# Substitutions in a nanobody against an Activator of Hsp90 ATPase 1 family protein

The target was an Activator of Hsp90 ATPase 1 family protein, possibly a single domain of it. Every structure and binding outcome here was computed, and none was measured.

Target sequence: MRPAAGEVLHFSEDPTIEVFVPHVAATAVEPAAYVWAVGHDRAPDYWFPRQCPRAMAWVGPGTTTADQFRIIGEGSGTRVHAVEYGWLEAIRTVELYAYRLPAADFAPHDAAVVATTEVRPLGPPKRVGDLFALHAEAGIQLRVLPNLHEFWDAVVASTLKFSGIRLRNALPRAD

Starting nanobody, numbered sequentially rather than by an antibody scheme: QVQLQESGGGLVQAGGSLRLSCAASGNILAYLFIGWYRQAPGKEREFVAAIDSEGVTYYADSVKGRFTISRDNAKNTVYLQMNSLKPEDTAVYYCASKTSGYWGQGTQVTVSS

Modelled complex:
Amino acid sequence: MRPAAGEVLHFSEDPTIEVFVPHVAATAVEPAAYVWAVGHDRAPDYWFPRQCPRAMAWVGPGTTTADQFRIIGEGSGTRVHAVEYGWLEAIRTVELYAYRLPAADFAPHDAAVVATTEVRPLGPPKRVGDLFALHAEAGIQLRVLPNLHEFWDAVVASTLKFSGIRLRNALPRAD
Amino acid sequence: QVQLQESGGGLVQAGGSLRLSCAASGNILAYLFIGWYRQAPGKEREFVAAIDSEGVTYYADSVKGRFTISRDNAKNTVYLQMNSLKPEDTAVYYCASKTSGYWGQGTQVTVSS
């Protein structure tokens, strides 16, 4: 589940959205209001329940072979998504939807794209389906851990590209 | 479209200090996860320090207690204060946005004994 050419995606558990209205995110550093979406390469960041904490890493420019082997594993692909055991049932059962939005309404904003005006979807939302199968088909390692924090520390200290989403929802750091 | 520019490198004697700066083009630094990395000749690039958008800091064991990363969002700049420098700290230092994949061009730090 990735956007087609000329399109970006907004993932949601709400299948009833008719129009996307710009909003200020609760954690925003600046007061600007945005509609948020993602492009082709970052769509996999959102193949999860909205509140699911996930630590993700992948090979990019400047990634050393040593870090790829240490973090992802030799012969284990180029991208890993780590989650905690407590989220497996939610991942298996979530009703996740993708809304197709016109890319022309959006501008780059860090790892995402944003619009500053209302955006109407190009059609009805699509059910994303089996998230485990989606990861497998994309060649993305799905790793299940008792606690994300040691893995996240190792990822940050590596030469990999990375994304951590909803990490405040992860279990507290183990002693 | 985002460009990162390192500055502040140079030659310094062992035990000395330097402050590196990483400035971003555009006014987006506030939501970037910025890391400093270094590469010495003949060695692999290695992690030094990072600061996330909420100000949480991360350090390699080899620099803990000597280096301090900080963020000044009003100046759109991340700093690496390097104290108690050792010859082993000699490298090209790069800043990067790891979430966006943007890298700077690097700045040379040379620590003489």
């Amino acid at each position: 589940m990735r956007p087609a050419a000329g399109e970006v995606l907004h993932f949601s558990e709400d299948p009833t959205i008719e129009v996307f209205v710009p909003h200020v995110a609760a954690t925003a550093v600046e007061p600007a209001a945005y509609v948020w979406a993602v492009g082709h390469d970052r769509a996999p960041d959102y193949w999860f329940p909205r509140q699911c904490p996930r630590a993700m890493a992948w090979v990019g420019p400047g990634t050393t072979t040593a870090d790829q082997f240490r973090i992802i594993g030799e012969g284990s692909g180029t991208r890993v998504h780590a989650v905690e055991y407590g989220w497996l049932e939610a991942i298996r059962t979530v009703e996740l939807y993708a809304y197709r939005l016109p890319a022309a309404d959006f501008a780059p904003h860090d790892a995402a794209v944003v619009a500053t005006t209302e955006v109407r979807p190009l059609g009805p939302p699509k059910r994303v389906g089996d998230l485990f199968a989606l990861h497998a088909e994309a060649g993305i390692q799905l790793r299940v851990l008792p606690n994300l924090h040691e893995f996240w520390d190792a990822v940050v200290a590596s030469t990999l590209k990375f994304s951590g989403i909803r990490l405040r929802n992860a279990l507290p750091r183990a002693d | 479209q985002v460009q990162l520019q390192e500055s502040g490198g140079g030659l310094v004697q062992a035990g000395g200090s330097l402050r590196l700066s990483c400035a971003a083009s555009g006014n987006i630094l506030a939501y970037l996860f910025i890391g400093w990395y270094r590469q010495a000749p003949g060695k692999e690039r290695e992690f030094v320090a990072a600061i996330d958008s909420e100000g949480v800091t991360y350090y390699a064991d080899s620099v803990k207690g000597r280096f301090t990363i900080s963020r000044d969002n009003a100046k759109n700049t991340v700093y690496l204060q390097m104290n108690s420098l050792k010859p082993e700290d000699t490298a090209v230092y790069y800043c990067a946005s790891k979430t966006s994949g943007y890298w700077g061009q690097g700045t040379q730090v040379t620590v003489s004994s």

The binder's F33 rested against target W152, V156 and F162, with F47 and Y58 also meeting V156. In CDR1, A30, Y31 and L32 reached target V29, E30, H109 and D110. From CDR3, K98 hydrogen-bonded to the target backbone at S158 and L160, and S100 to D110.

## A to Y at position 30, Y to M at position 58

This candidate's predicted binding was reduced relative to the start. Binder A30 had touched target V29, and Y58 had covered V156. The new complex could not be placed reliably, leaving it unclear whether added bulk or the lost ring mattered.

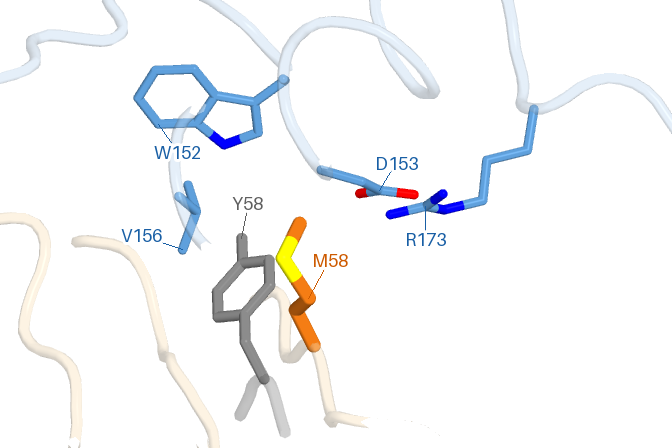
Y to M at position 58 near target W152, D153 and V156, with the old side chain gray, the new one orange and target residues blue. Throughout, dashed lines are the polar contacts of just the one model drawn; the text goes by what most predictions agree on, which may be fewer bonds.

## F to V at position 33

Against the starting design, valine likely lost on binding. The ring had spanned target W152, V156 and F162, and no dependable pose emerged without it. In this setting, valine may have left too much hydrophobic surface uncovered.

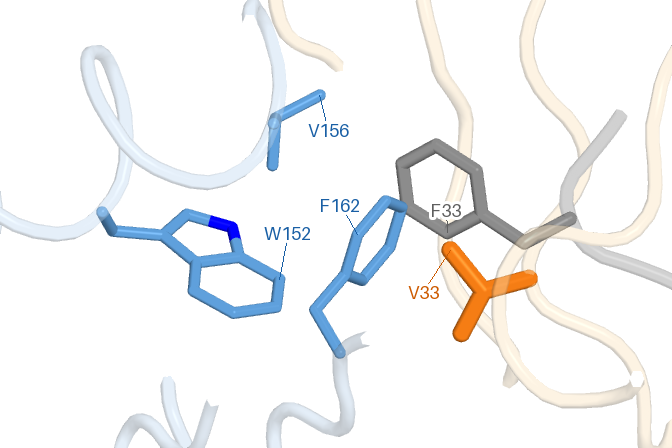
F to V at position 33, beside target W152, V156 and F162.

## K to I at position 98

The prediction for isoleucine was weaker binding. Lysine had hydrogen-bonded to the target backbone and leaned on F162. Isoleucine's side chain cannot donate such bonds, a plausible cost, though its placement was uncertain.

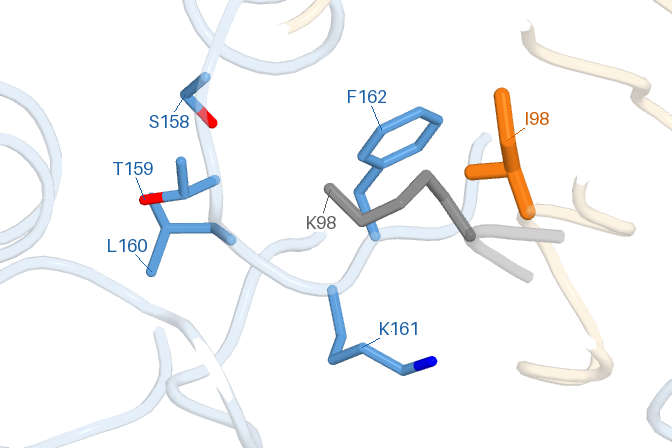
K to I at position 98, along target S158 to F162.

## Y to L at position 58

This substitution hurt modelled binding and gave no trustworthy pose. With methionine also unsuccessful in its pair, the broad ring of this CDR2 tyrosine seemed to suit target V156 better than an aliphatic chain.

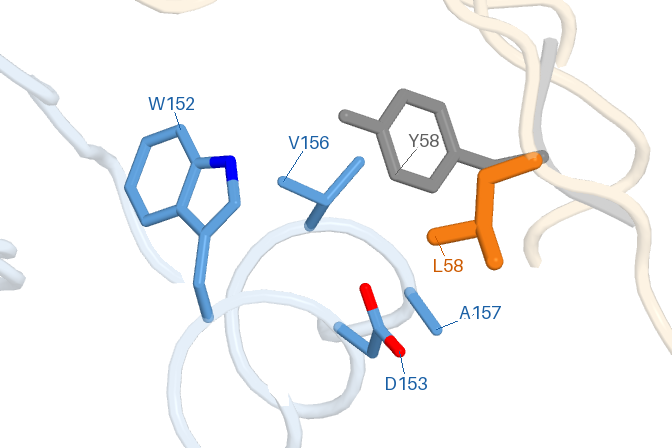
Y to L at position 58, near target W152, D153, V156 and A157.

## L to V at position 32

The computed effect was favorable, and this candidate became the working design. Leucine had pressed against target D110, whereas valine only grazed it. Less hydrophobic bulk beside a charged carboxylate may have been easier to accommodate.

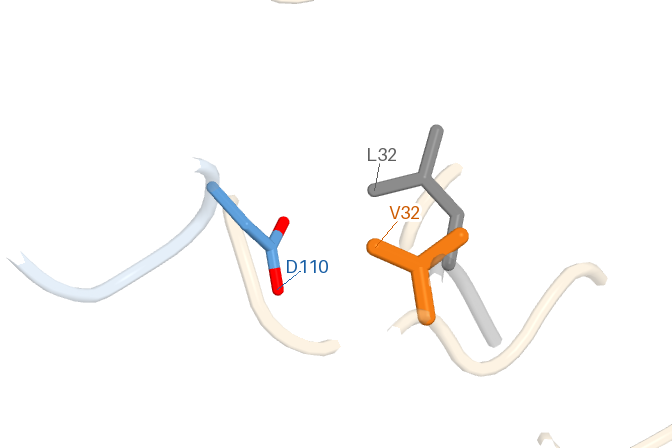
L to V at position 32, beside target D110.

## S to M at position 100

With methionine, predicted affinity fell below the working design's. Serine had hydrogen-bonded to target D110. The new arrangement was unresolved, but replacing a small hydroxyl with a long nonpolar chain probably sacrificed that bond.

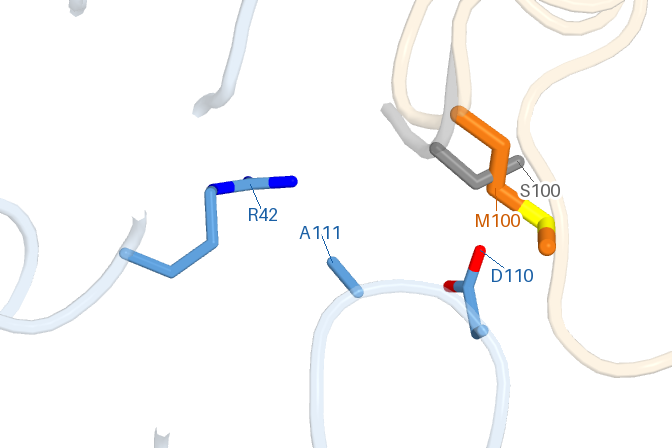
S to M at position 100, near target R42, D110 and A111.

## K to E at position 98

Predicted binding was greatly reduced, with no convincing pose. In the working design, lysine bonded to the backbone of target T159 and L160 and lay against F162. A carboxylate would probably be repelled by backbone oxygens that welcomed an amine.

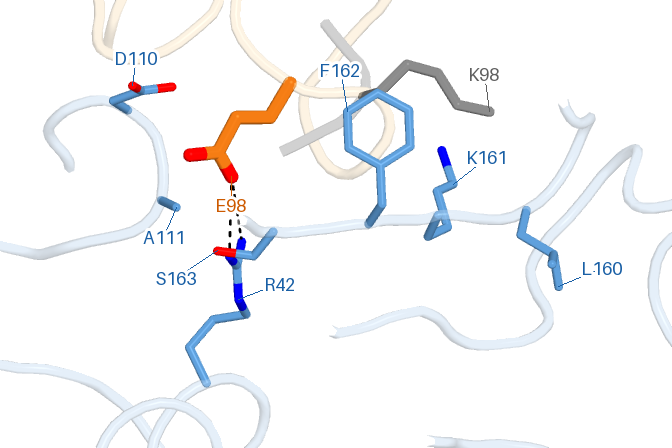
K to E at position 98, near target D110 and L160 to S163.

## K to G at position 98, G to N at position 101

This pair likely won on binding by a wide margin and became the working design. Lysine's side-chain contacts gave way to a backbone-to-backbone hydrogen bond between G98 and target F162. Binder N101 settled against P61, where glycine had only brushed K161.

Elsewhere, binder S97 gained a backbone hydrogen bond to K161, F47 reached S158 and Y58 reached D153, while the bonds from Y37 to S158 and T99 to R42 disappeared. CDR3 appeared to have moved against the target strand, though neither substitution could be credited alone.

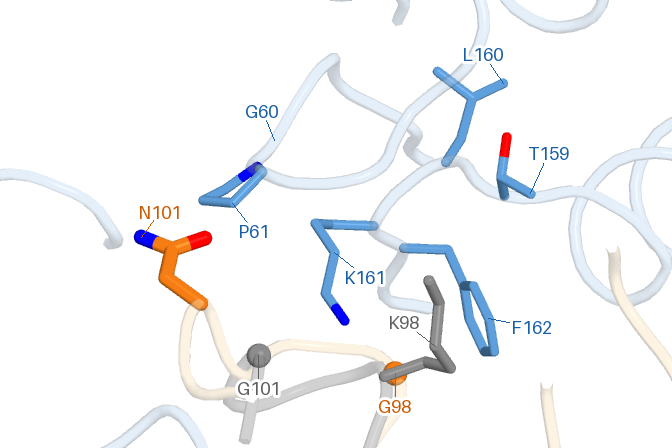
K to G at position 98 and G to N at position 101, near target P61, K161 and F162.

## F to N at position 33, G to L at position 98

The prediction here was much weaker binding, without a reliable pose. Asparagine put a polar group where the ring had met target W152, V156 and F162, and leucine added bulk at the backbone bond to F162. Either could have been responsible.

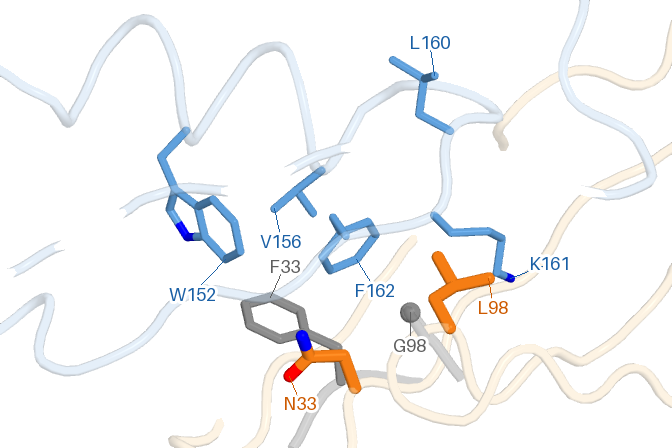
F to N at position 33 and G to L at position 98, overlaid on the earlier pose near target W152, V156 and F162.

## V to F at position 32, G to L at position 98

These substitutions badly hurt modelled binding. Binder V32 had by now been making a backbone hydrogen bond to target D110, as G98 had to F162. Larger side chains may have crowded either approach, but no clear structure emerged to tell.

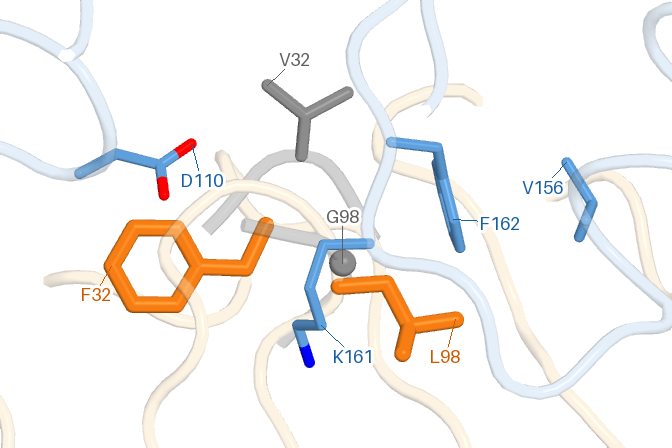
V to F at position 32 and G to L at position 98, overlaid on the earlier pose near target D110, K161 and F162.

## S to Q at position 97

The computed effect was strongly unfavorable, and the pose uncertain. Serine had bonded to target K161 through its backbone, which glutamine shares, so the contacts alone did not explain the loss. Limited room was one possibility.

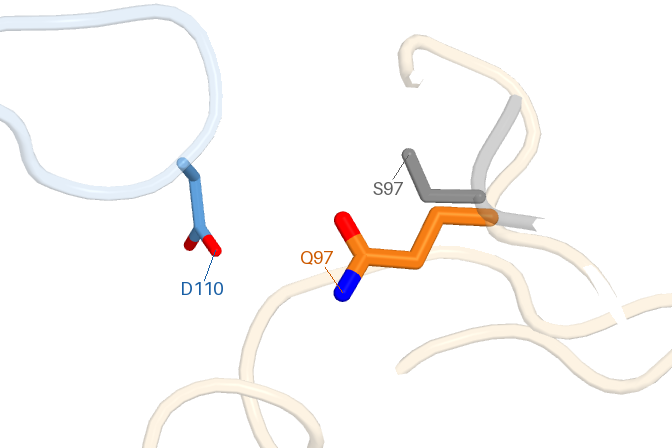
S to Q at position 97, with target D110.

## V to F at position 32

With phenylalanine alone, predicted affinity fell sharply. Valine's backbone bond to target D110 vanished, the ring found no lasting partner, and binder F47 lost S158. Valine had now outperformed both leucine and phenylalanine, suggesting a preference for compactness.

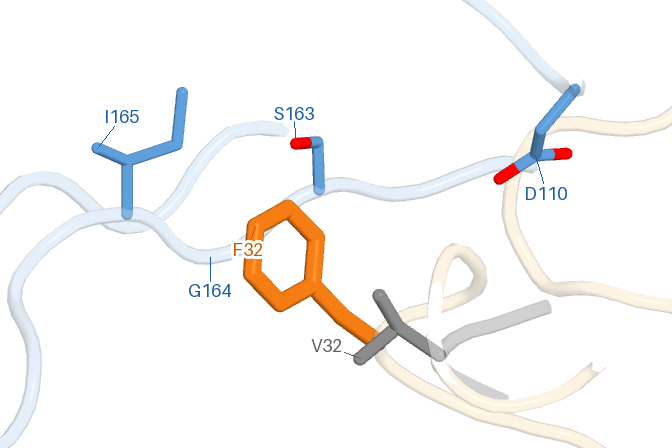
V to F at position 32, near target D110 and S163 to I165.

## N to V at position 101

Modelled binding was far below that of the working design. Asparagine had nestled against target P61, while valine yielded no credible placement. Its branching may have strained the loop, since asparagine tolerates backbone shapes that valine resists.

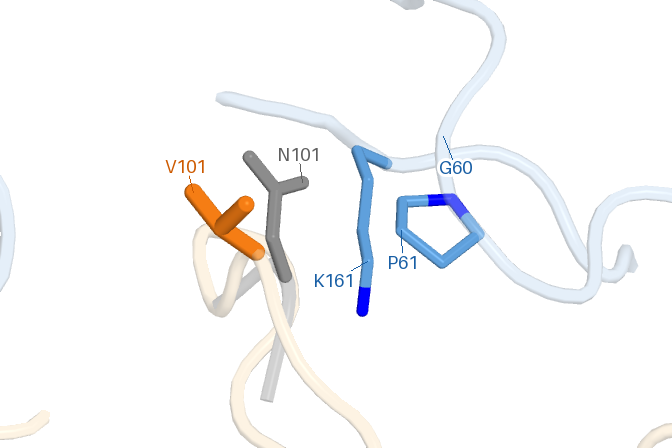
N to V at position 101, near target G60, P61 and K161.

## F to V at position 33

Against the working design, valine likely won on binding and was kept. It retained target F162 but gave up W152 and V156. Binder A30 replaced L29 against target V29, Y31 gained H109, and T99 left W58.

The same substitution had lost in the starting design. Perhaps the rearranged CDR3 now anchored the binder well enough to spare the ring, letting CDR1 resettle.

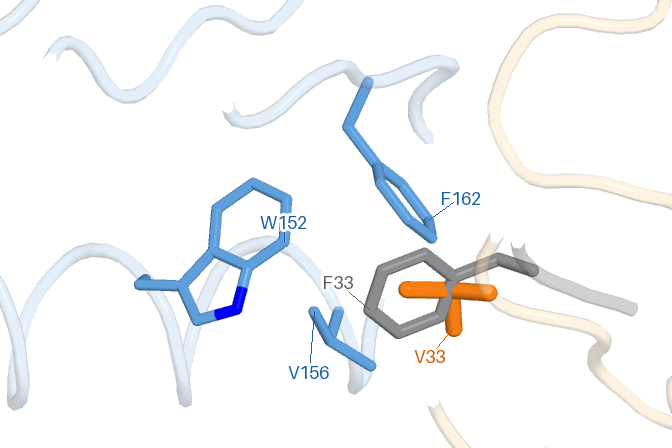
F to V at position 33, with target W152, V156 and F162.

## G to R at position 98

The prediction for arginine was a steep drop in binding, with no settled pose. Glycine had bonded to target F162 through the backbone. Lysine had been workable in the earlier arrangement, but this one seemingly left little room for a side chain.

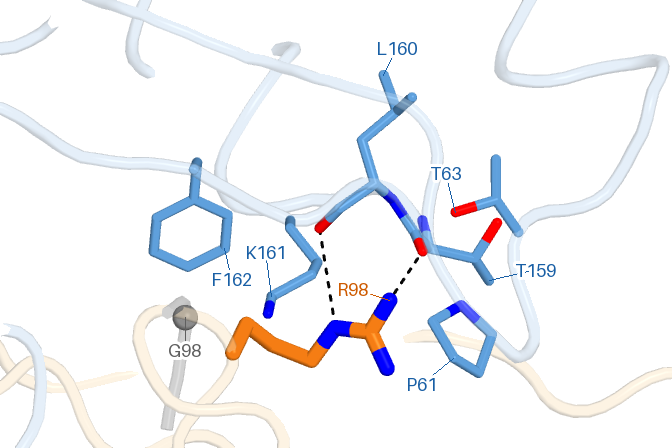
G to R at position 98, near target P61 and T159 to F162.

## What the predictions favor

The best design carried V32, V33, G98 and N101. It had a confidently modelled interface and was predicted to bind far better than the start.

Final sequence: QVQLQESGGGLVQAGGSLRLSCAASGNILAYVVIGWYRQAPGKEREFVAAIDSEGVTYYADSVKGRFTISRDNAKNTVYLQMNSLKPEDTAVYYCASGTSNYWGQGTQVTVSS

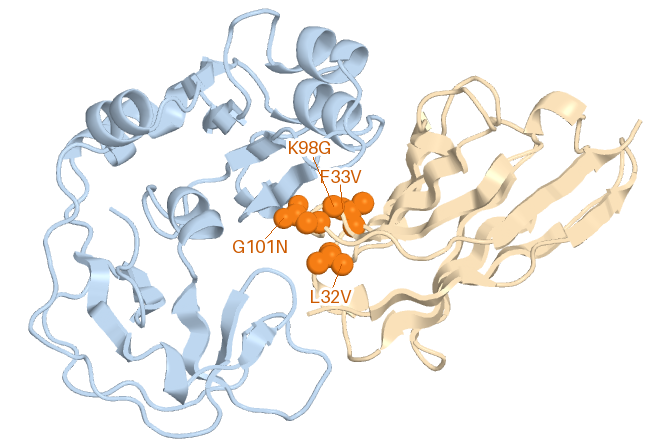
The final complex, with the target pale blue, the binder pale orange and substituted side chains as orange spheres.

The predictions favored a CDR3 lying close against the target's K161 and F162 strand, held through the backbone of binder S97, G98 and S100. That suggested small residues at 97 and 100, glycine at 98, and asparagine at 101 against target P61. Binder T99 bonded to D110, and W103 to the backbone of P61.

Around this core, the models favored aromatic Y58 over target V156, supported by F47, and compact valine at 32. Valine at 33, against F162, was preferred only in the later design. The choices to avoid were bulk at 32 or 97, an aliphatic chain at 58, methionine at 100, valine at 101 and, once CDR3 had rearranged, a large side chain at 98.